Biochemist: The target is eukaryotic translation initiation factor 2 subunit beta from Artemisia annua: MAYYYARRPCPVERRDMSPPRVRHEGIKKTVVVNFADLCQSMHRKPEHVMTFLEAELGTNGSLDSYHKLEVNGRFVPKNLEGALKRYADEYVTCRGYWCQSPNSTVLSKEDGIWCVRCKKCKNRRYLRQG

The starting antibody Fv, numbered sequentially along each chain, is: VH: QVQLQQSGPELVRPGVSVKISCKGSGYTFTNGFDHWVKQSHAKSLEWIGVFFRNAGEANYNQKFKGRATMTVDKSSSTAYMELARLTSEDSAIYYCARSTDSDRRKFILEYWGQGTSVTVSS VL: DIVLTQSPASLAVSLGQRATISCRASESVSVYYKIYLNWFQQKPGQPPKLLISAGSKRESGVPARFIGSGSGTDFSLNIHPVEEDDTAMYFCQQNLVLPLTFGGGTKLEIK

Structure prediction before any mutation:
């Protein structure tokens, strides 16, 4: 199921995401402590973002009850930024060539196929897998 | 090699129109966006608009809307920009520029023509 | 429209030293960590040449001494070491939204 955040208050000045904040635990664990905030900034479910990051970083992860992301491996904020940038490019950014509101998309399932839909320019992009 | 060859200098009187051409070579001509940019004597750069070849549509800077007309002849790989009702403030160098239609490099003005000088005089 | 303010309008830098050119956007040109701020070099009698895209990505054939940095609304182009061939106008440009807009330009002279 796709999140739809059109009715939530959105800070007017929020055009960019906060940097990922990481905490290292032991030799080979990284915790992204503001992961929930990052997902909310994109209007995407933490589970969907985590699945992408696992593949992109070549690791496994889990979410705690506050949606902090724990992944195996030692990653710095720049690694996470790179992966999140690629996630947003694939699943969040409107690809309408005329679009003037690149942060106005929702992820939804239409006729059994996942779709990124822009609420302003009405552009739709069908995804191979959610 | 990508090359954009523009038409030659224009000396025109106020109130008339000018039409500038921009012929592309060494470039994929089925897709991409054609841009036009004005550079005034003060060296400032102003974007005039973009023609979206894949849609056959244009988007114009509000400052030029109603005076500028951009077209593309795909068979000759030539873009055109016509500017109407010229005044002395329109005396400038006009560049064509091209960007790909790739989402990753959208609206990055990667290739430029040599520029066309337009002089509007008495 | 996103207004880009460059500073300084001109600067003279000794050969081999560092030149720093600033560009400030009236609103953020960074969205989801992607930067929509580019840098152009224009030598006399030539069209602008793209140097840097995405805030910091050097285009093909651009020497490593050209370094773009910044995010959000504040960006800089650093040239170090400055060479004679760097005498030019430099423009920042945003490609986040239409209309595309340019900074006012910075003239760099080598002394």
């Amino acid at each position: 199921m796709a999140y739809y955040y059109a009715r939530r208050p959105c800070p007017v000045e929020r055009r960019d995401m906060s940097p990922p904040r990481v905490r290292h635990e032991g030799i080979k664990k990284t915790v992204v402590v503001n992961f929930a905030d990052l997902c909310q900034s994109m209007h995407r479910k933490p589970e969907h973002v985590m699945t992408f990051l696992e593949a992109e970083l070549g690791t496994n992860g889990s979410l705690d009850s506050y949606h902090k992301l724990e992944v195996n491996g030692r990653f710095v904020p720049k690694n996470l930024e790179g992966a999140l940038k690629r996630y947003a490019d694939e699943y969040v950014t409107c690809r309408g060539y005329w679009c003037q509101s690149p942060n106005s998309t929702v992820l939804s399932k239409e006729d059994g196929i996942w779709c990124v839909r822009c609420k302003k320019c009405k552009n739709r992009r069908y995804l191979r897998q959610g | 090699q990508v090359q954009l060859q523009q038409s030659g200098p224009e000396l025109v009187r106020p109130g008339v129109s000018v039409k500038i051409s921009c012929k592309g070579s060494g470039y994929t001509f089925t897709n991409g966006f054609d841009h036009w940019v004005k550079q005034s004597h003060a060296k400032s750069l102003e974007w005039i608009g973009v023609f979206f070849r894949n849609a056959g549509e244009a988007n114009y800077n509000q400052k030029f809307k109603g005076r500028a007309t951009m077209t593309v002849d795909k068979s000759s790989s030539t873009a055109y920009m016509e500017l109407a009702r010229l005044t002395s403030e329109d005396s400038a160098i006009y560049y064509c520029a091209r960007s790909t239609d790739s989402d990753r490099r959208k609206f990055i003005l990667e290739y430029w023509g040599q520029g066309t000088s337009v002089t509007v005089s008495s | 429209d996103i207004v880009l303010t460059q500073s300084p309008a001109s600067l003279a830098v000794s050969l081999g030293q560092r030149a720093t050119i600033s560009c400030r956007a009236s609103e953020s040109v960074s969205v989801y960590y992607k930067i929509y701020l580019n840098w152009f070099q224009q030598k006399p009698g030539q069209p602008p040449k793209l140097l840097i895209s995405a805030g910091s990505k050097r285009e093909s054939g651009v020497p490593a001494r050209f370094i773009g940095s910044g995010s959000g609304t504040d960006f800089s182009l650093n040239i170090h070491p400055v060479e004679e061939d760097d005498t030019a106008m430099y423009f920042c440009q945003q490609n986040l939204v239409l209309p595309l807009t340019f900074g006012g330009g910075t003239k760099l002279e080598i002394k």

Structural biologist: All the structures and binding effects here come from computation rather than measurement.

Biochemist: What does VL Y33R, in CDR-L1, do?

Structural biologist: It is predicted to be harmful. The tyrosine rests against target M17, S18, P20, E81 and L84 and hydrogen-bonds to the S18 backbone. With arginine, no reliable binding pose emerges, perhaps because a flexible, charged chain replaces a flat ring poorly. The starting sequence remains the working design.

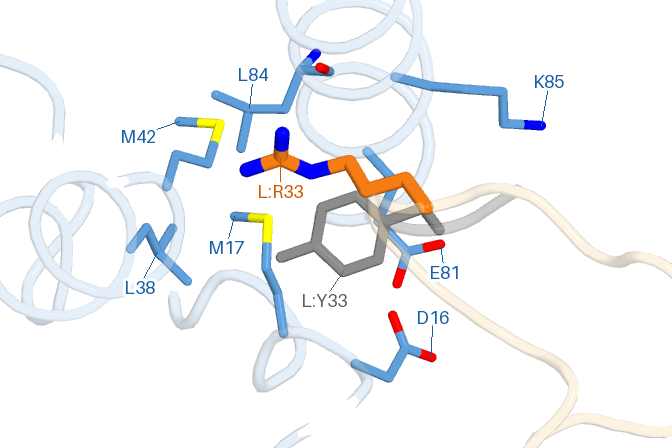
VL Y33R overlaid on the earlier pose near target M17, E81 and L84, with the old side chain gray, the new one orange and target residues blue. Each close-up shows one of several predicted models, with close polar atoms joined by dashes; the text follows the consensus of the predictions, so the two can differ.

Biochemist: And VH K106F, in CDR-H3?

Structural biologist: That is predicted to be harmful, so we keep lysine. It donates a hydrogen bond to the backbone of target G96, which a phenylalanine side chain cannot do. That may contribute, but the new pose is too uncertain to say.

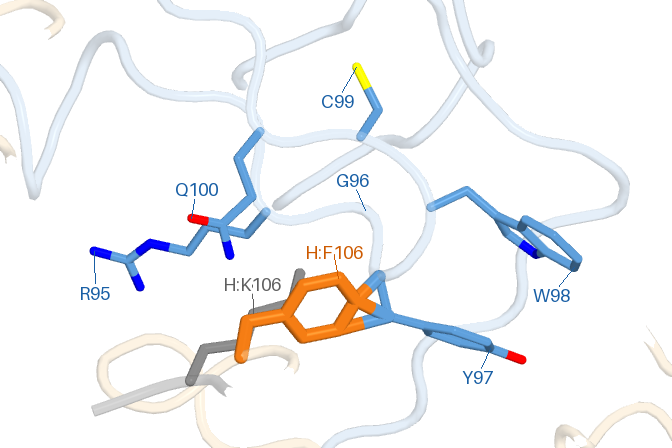
VH K106F beside target G96, Y97 and W98.

Biochemist: What about VH D101E, in the same loop?

Structural biologist: This substitution is predicted to be helpful and enters the working design. Neither acid touches the target consistently, so the effect is presumably indirect. VH V50 and F107 gain packing against target W98, and VH K106 against target Q100. Meanwhile, VH R104 loses its salt bridge to target D89, and VL Y32 its contact with target N103.

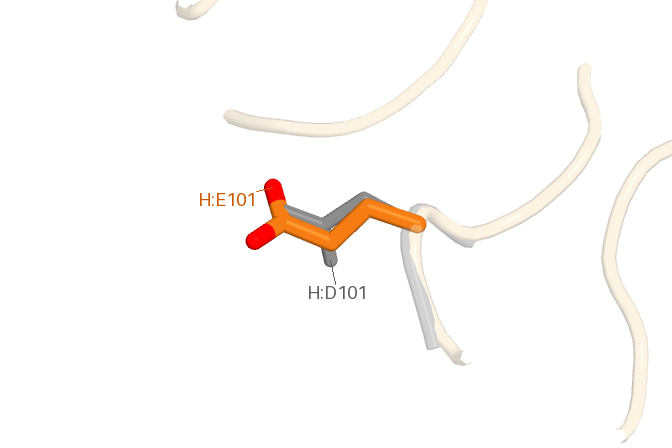
VH D101E, with no target residue near enough to draw.

Biochemist: How does VL Y32F fare together with VL L98I?

Structural biologist: The pair is predicted to be very harmful and is dropped. VL Y32, in CDR-L1, nestles among target M17, M42, A88, V92 and P102, hydrogen-bonding to the S41 and P102 backbones. VL L98, in CDR-L3, touches target P9 and W98. The new design has no dependable pose. Losing the tyrosine hydroxyl could matter, as could isoleucine's different branching.

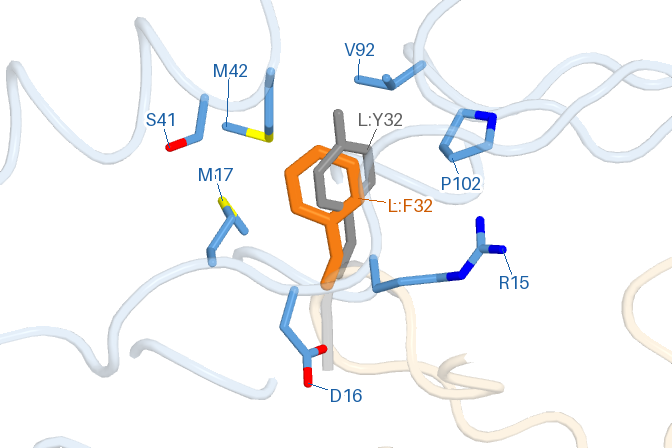
VL Y32F overlaid on the earlier pose near target M17, S41, M42 and P102.

Biochemist: Suppose we combine VH F52L, in CDR-H2, with VL K34R, in CDR-L1?

Structural biologist: Together they are predicted to be very helpful, and both join the working design. VH F52 contacts target Y97 and W98, whereas leucine keeps only Y97. VL R34 preserves the lysine's salt bridge to target D89 and its packing against K85, despite sitting near that residue's positive charge.

Elsewhere, VH E57 gains a hydrogen bond to target W98, VL Y32 regains target N103, and VL V97 meets target Q100. VH A55 loses target Y97, while VH K106 and VL N95 lose target Q100. The smaller leucine may let neighbours settle differently, but neither substitution can be credited alone.

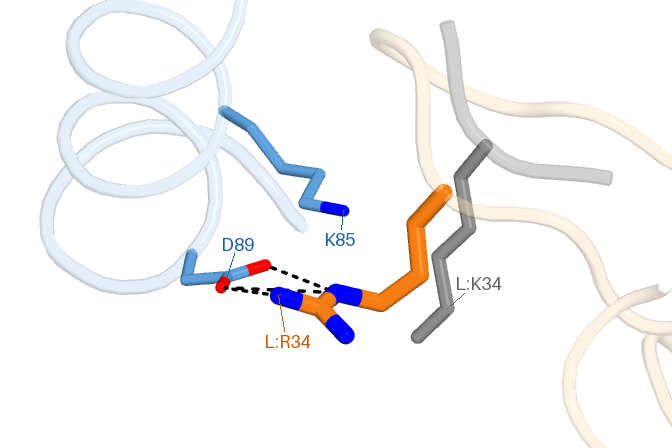
VL K34R beside target K85 and D89.

Biochemist: On that background, what about VH K106F plus VL Y33R?

Structural biologist: This design is predicted to be very harmful, and we leave it. VH K106 now has no stable target contact, but VL Y33 holds its original partners plus target K85. No convincing pose remains. Each substitution is unfavorable alone in the starting design, so both may contribute.

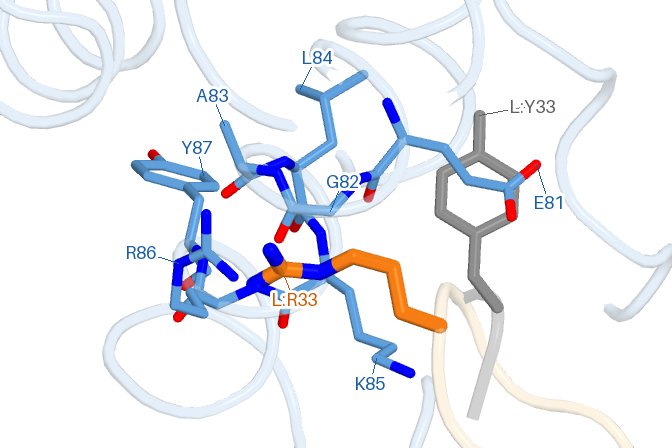
VL Y33R overlaid on the earlier pose near target E81, L84 and K85.

Biochemist: And VL Y33E with VL L96V?

Structural biologist: They are predicted to be strongly harmful, so neither stays. VL L96, in CDR-L3, only grazes target P102, whereas VL Y33 makes extensive contacts. The new pose is unreliable. I suspect the missing ring, since arginine also fares poorly there, but valine's share is unknown.

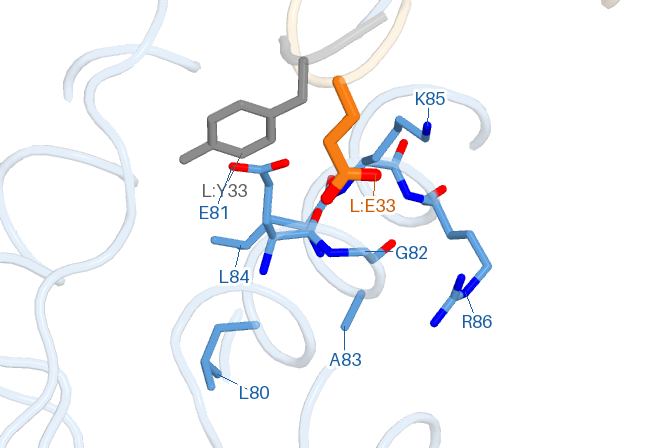
VL Y33E overlaid on the earlier pose near target E81, L84 and K85.

Biochemist: What happens with VH V50P, in CDR-H2?

Structural biologist: Proline is predicted to be harmful, and valine stays. Both lean on target W98, but contacts elsewhere change. VH F33, VL Y33 and VL V97 lose target Y97, K85 and Q100, respectively, while VH F107 gains target Q100 and VL V31 gains target P102. Proline's constrained backbone may disturb the surrounding fit.

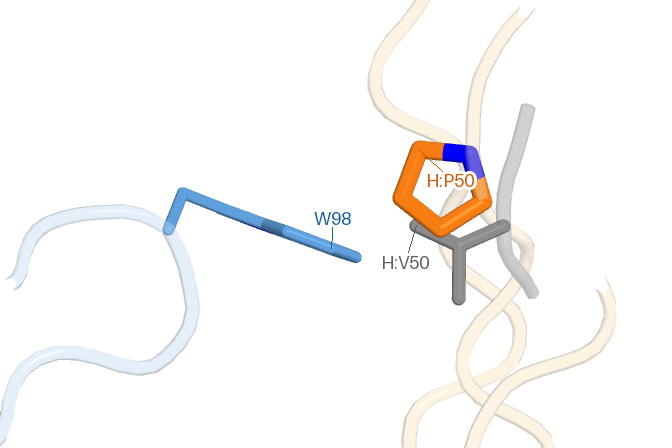
VH V50P beside target W98.

Biochemist: How about VH F33I, in CDR-H1, with VH N59M, in CDR-H2?

Structural biologist: That combination is predicted to be very harmful and is set aside. VH F33 lies against target Y97 and W98, whereas isoleucine just brushes Y97. Methionine retains the asparagine's contact with target W98. VH F107 also loses target W98, and VL Y33 loses target P20. Reduced aromatic packing is a plausible cause, though the substitutions are not separated.

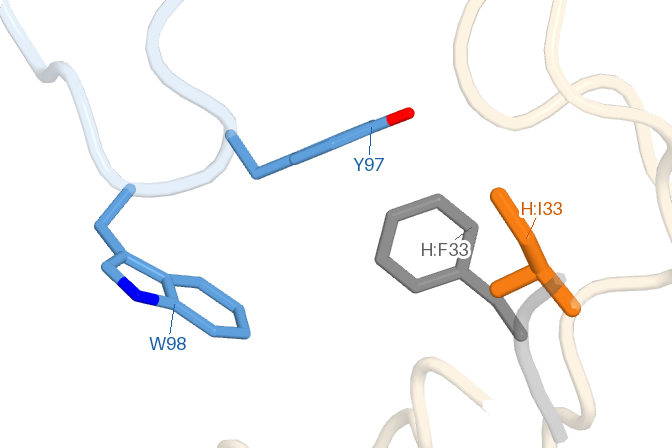
VH F33I beside target Y97 and W98.

Biochemist: What does VL S28H, in CDR-L1, change?

Structural biologist: It is predicted to be harmless, with essentially no gain, so the working design keeps serine. Serine skims target D16, while histidine reaches target R14. The position seems peripheral, and an added contact need not improve a design.

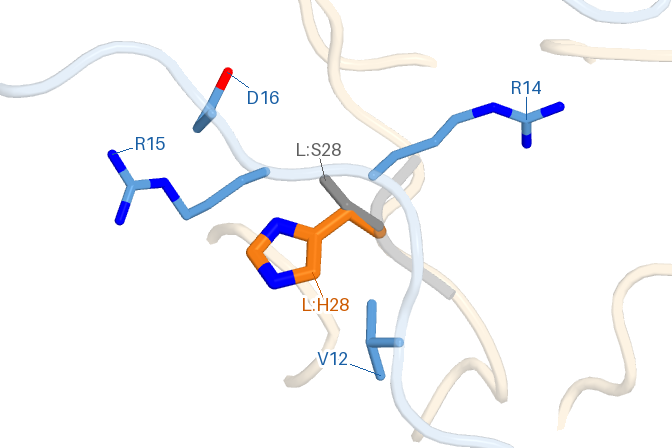
VL S28H near target R14, R15 and D16.

Biochemist: And VH N59R?

Structural biologist: Arginine here is predicted to be severely harmful and is not kept. Asparagine sits against target W98, but arginine finds no lasting partner and the antibody's pose shifts. Methionine preserves that contact in the earlier pair, so charge or the bulkier tip may be the difficulty.

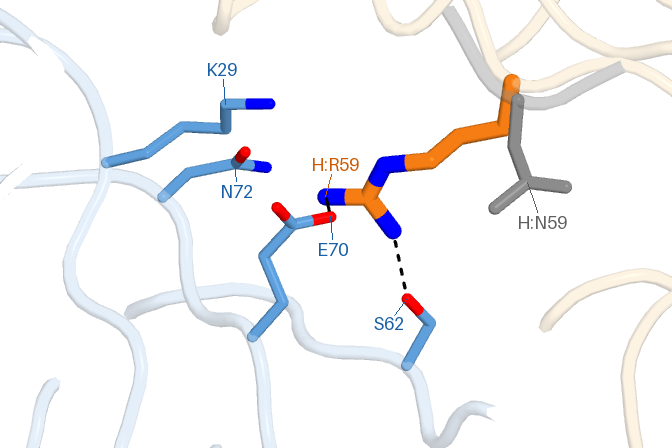
VH N59R with the old binder overlaid on the new pose, near target K29, S62, E70 and N72.

Biochemist: What about VH F107G, in CDR-H3?

Structural biologist: It is predicted to be harmful, so phenylalanine remains. Its ring packs against target Y97 and W98, and glycine has no side chain to replace it. VH E57 loses its hydrogen bond to target W98, and VL Y33 loses target P20. A new contact between VL E27 and target V12 apparently cannot compensate.

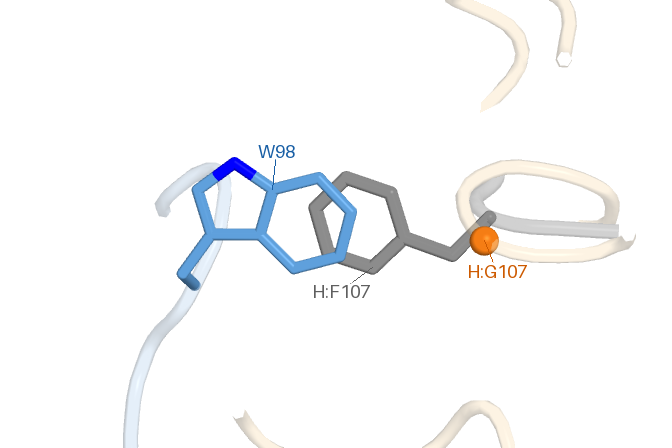
VH F107G with the old binder overlaid on the new pose, near target W98.

Biochemist: How does VL Y32S do?

Structural biologist: This substitution is predicted to be very harmful, and we keep tyrosine. In the working design it contacts target M17, M42, A88, V92 and N103 and hydrogen-bonds to the N103 backbone. Serine yields no trustworthy pose. It retains a hydroxyl but probably lacks the reach and bulk to fill this largely hydrophobic site.

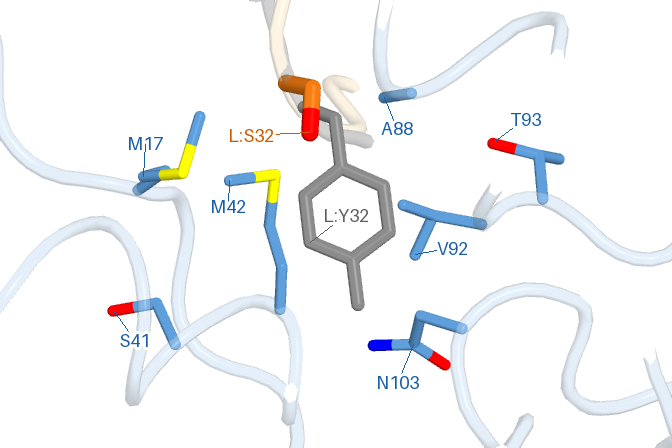
VL Y32S overlaid on the earlier pose near target M17, M42, A88 and V92.

Biochemist: And VL Y32S together with VL L98S?

Structural biologist: The pair is also predicted to be very harmful and is discarded. Besides the tyrosine, it removes VL L98, which touches target W98 and hydrogen-bonds through its backbone to target Q100. Again the pose is uncertain. VL Y32S alone is already so unfavorable that we learn little about the leucine.

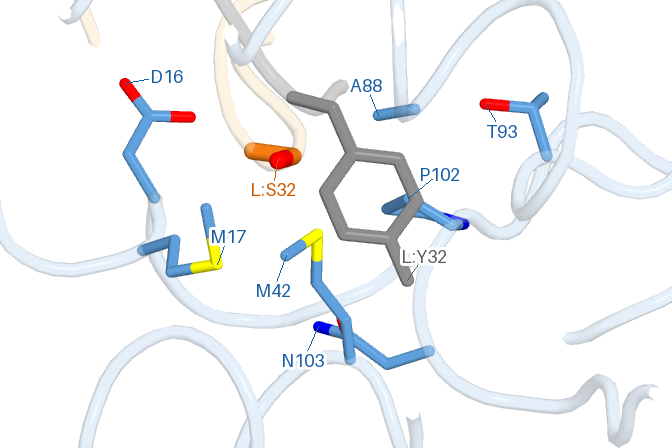
VL Y32S near target M17, M42, A88 and N103.

Biochemist: What about VH D103E, in CDR-H3, with VL R34Y?

Structural biologist: Together they are predicted to be harmful, leaving the working design unchanged. Glutamate still touches target R95 but loses the aspartate's salt bridge. Tyrosine packs against target K85 and D89 without the arginine's salt bridge to D89, and VL Y33 loses target P20. Losing two charge pairs likely outweighs removing the repulsion with target K85, though either substitution could dominate.

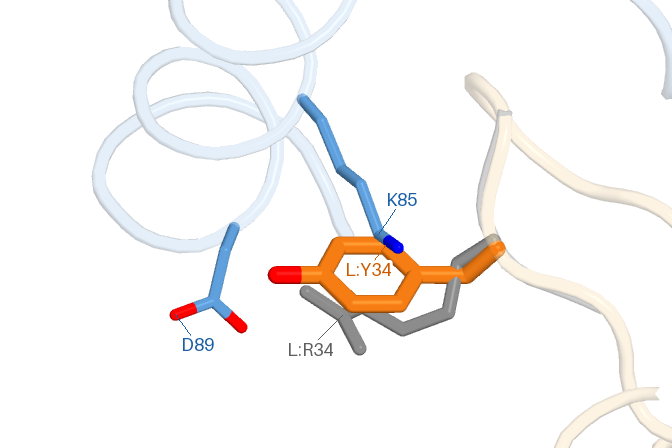
VL R34Y beside target K85 and D89.

Biochemist: Which design is best overall?

Structural biologist: The one carrying VH D101E, VH F52L and VL K34R. It is predicted to be far better than the start, with moderate confidence in its interface: VH: QVQLQQSGPELVRPGVSVKISCKGSGYTFTNGFDHWVKQSHAKSLEWIGVFLRNAGEANYNQKFKGRATMTVDKSSSTAYMELARLTSEDSAIYYCARSTESDRRKFILEYWGQGTSVTVSS VL: DIVLTQSPASLAVSLGQRATISCRASESVSVYYRIYLNWFQQKPGQPPKLLISAGSKRESGVPARFIGSGSGTDFSLNIHPVEEDDTAMYFCQQNLVLPLTFGGGTKLEIK

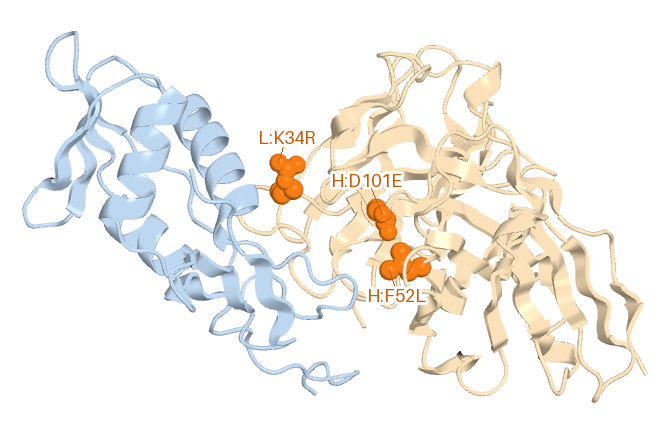
The final complex, with the target pale blue, the binder pale orange and side chains differing from the start as orange spheres.

Biochemist: So what does this target want from a binder?

Structural biologist: The predictions favor aromatic packing in two areas. VL Y32 fills the site around target M17, M42, A88 and V92, and VL Y33 spans target P20, E81 and L84, with both hydrogen-bonding to the target backbone. VH F33 and F107 cover target Y97 and W98, supported by aliphatic VH V50, VH L52 and VL L98, compact VH N59, and a hydrogen bond from VH E57.

They also favor complementary charges, with VH D103 facing target R95 and VL R34 facing target D89, plus glutamate at VH 101, apparently acting indirectly. They argue against shrinking those four aromatic residues, charging VL 33, breaking both salt bridges, or introducing proline at VH 50, arginine at VH 59 or phenylalanine at VH 106.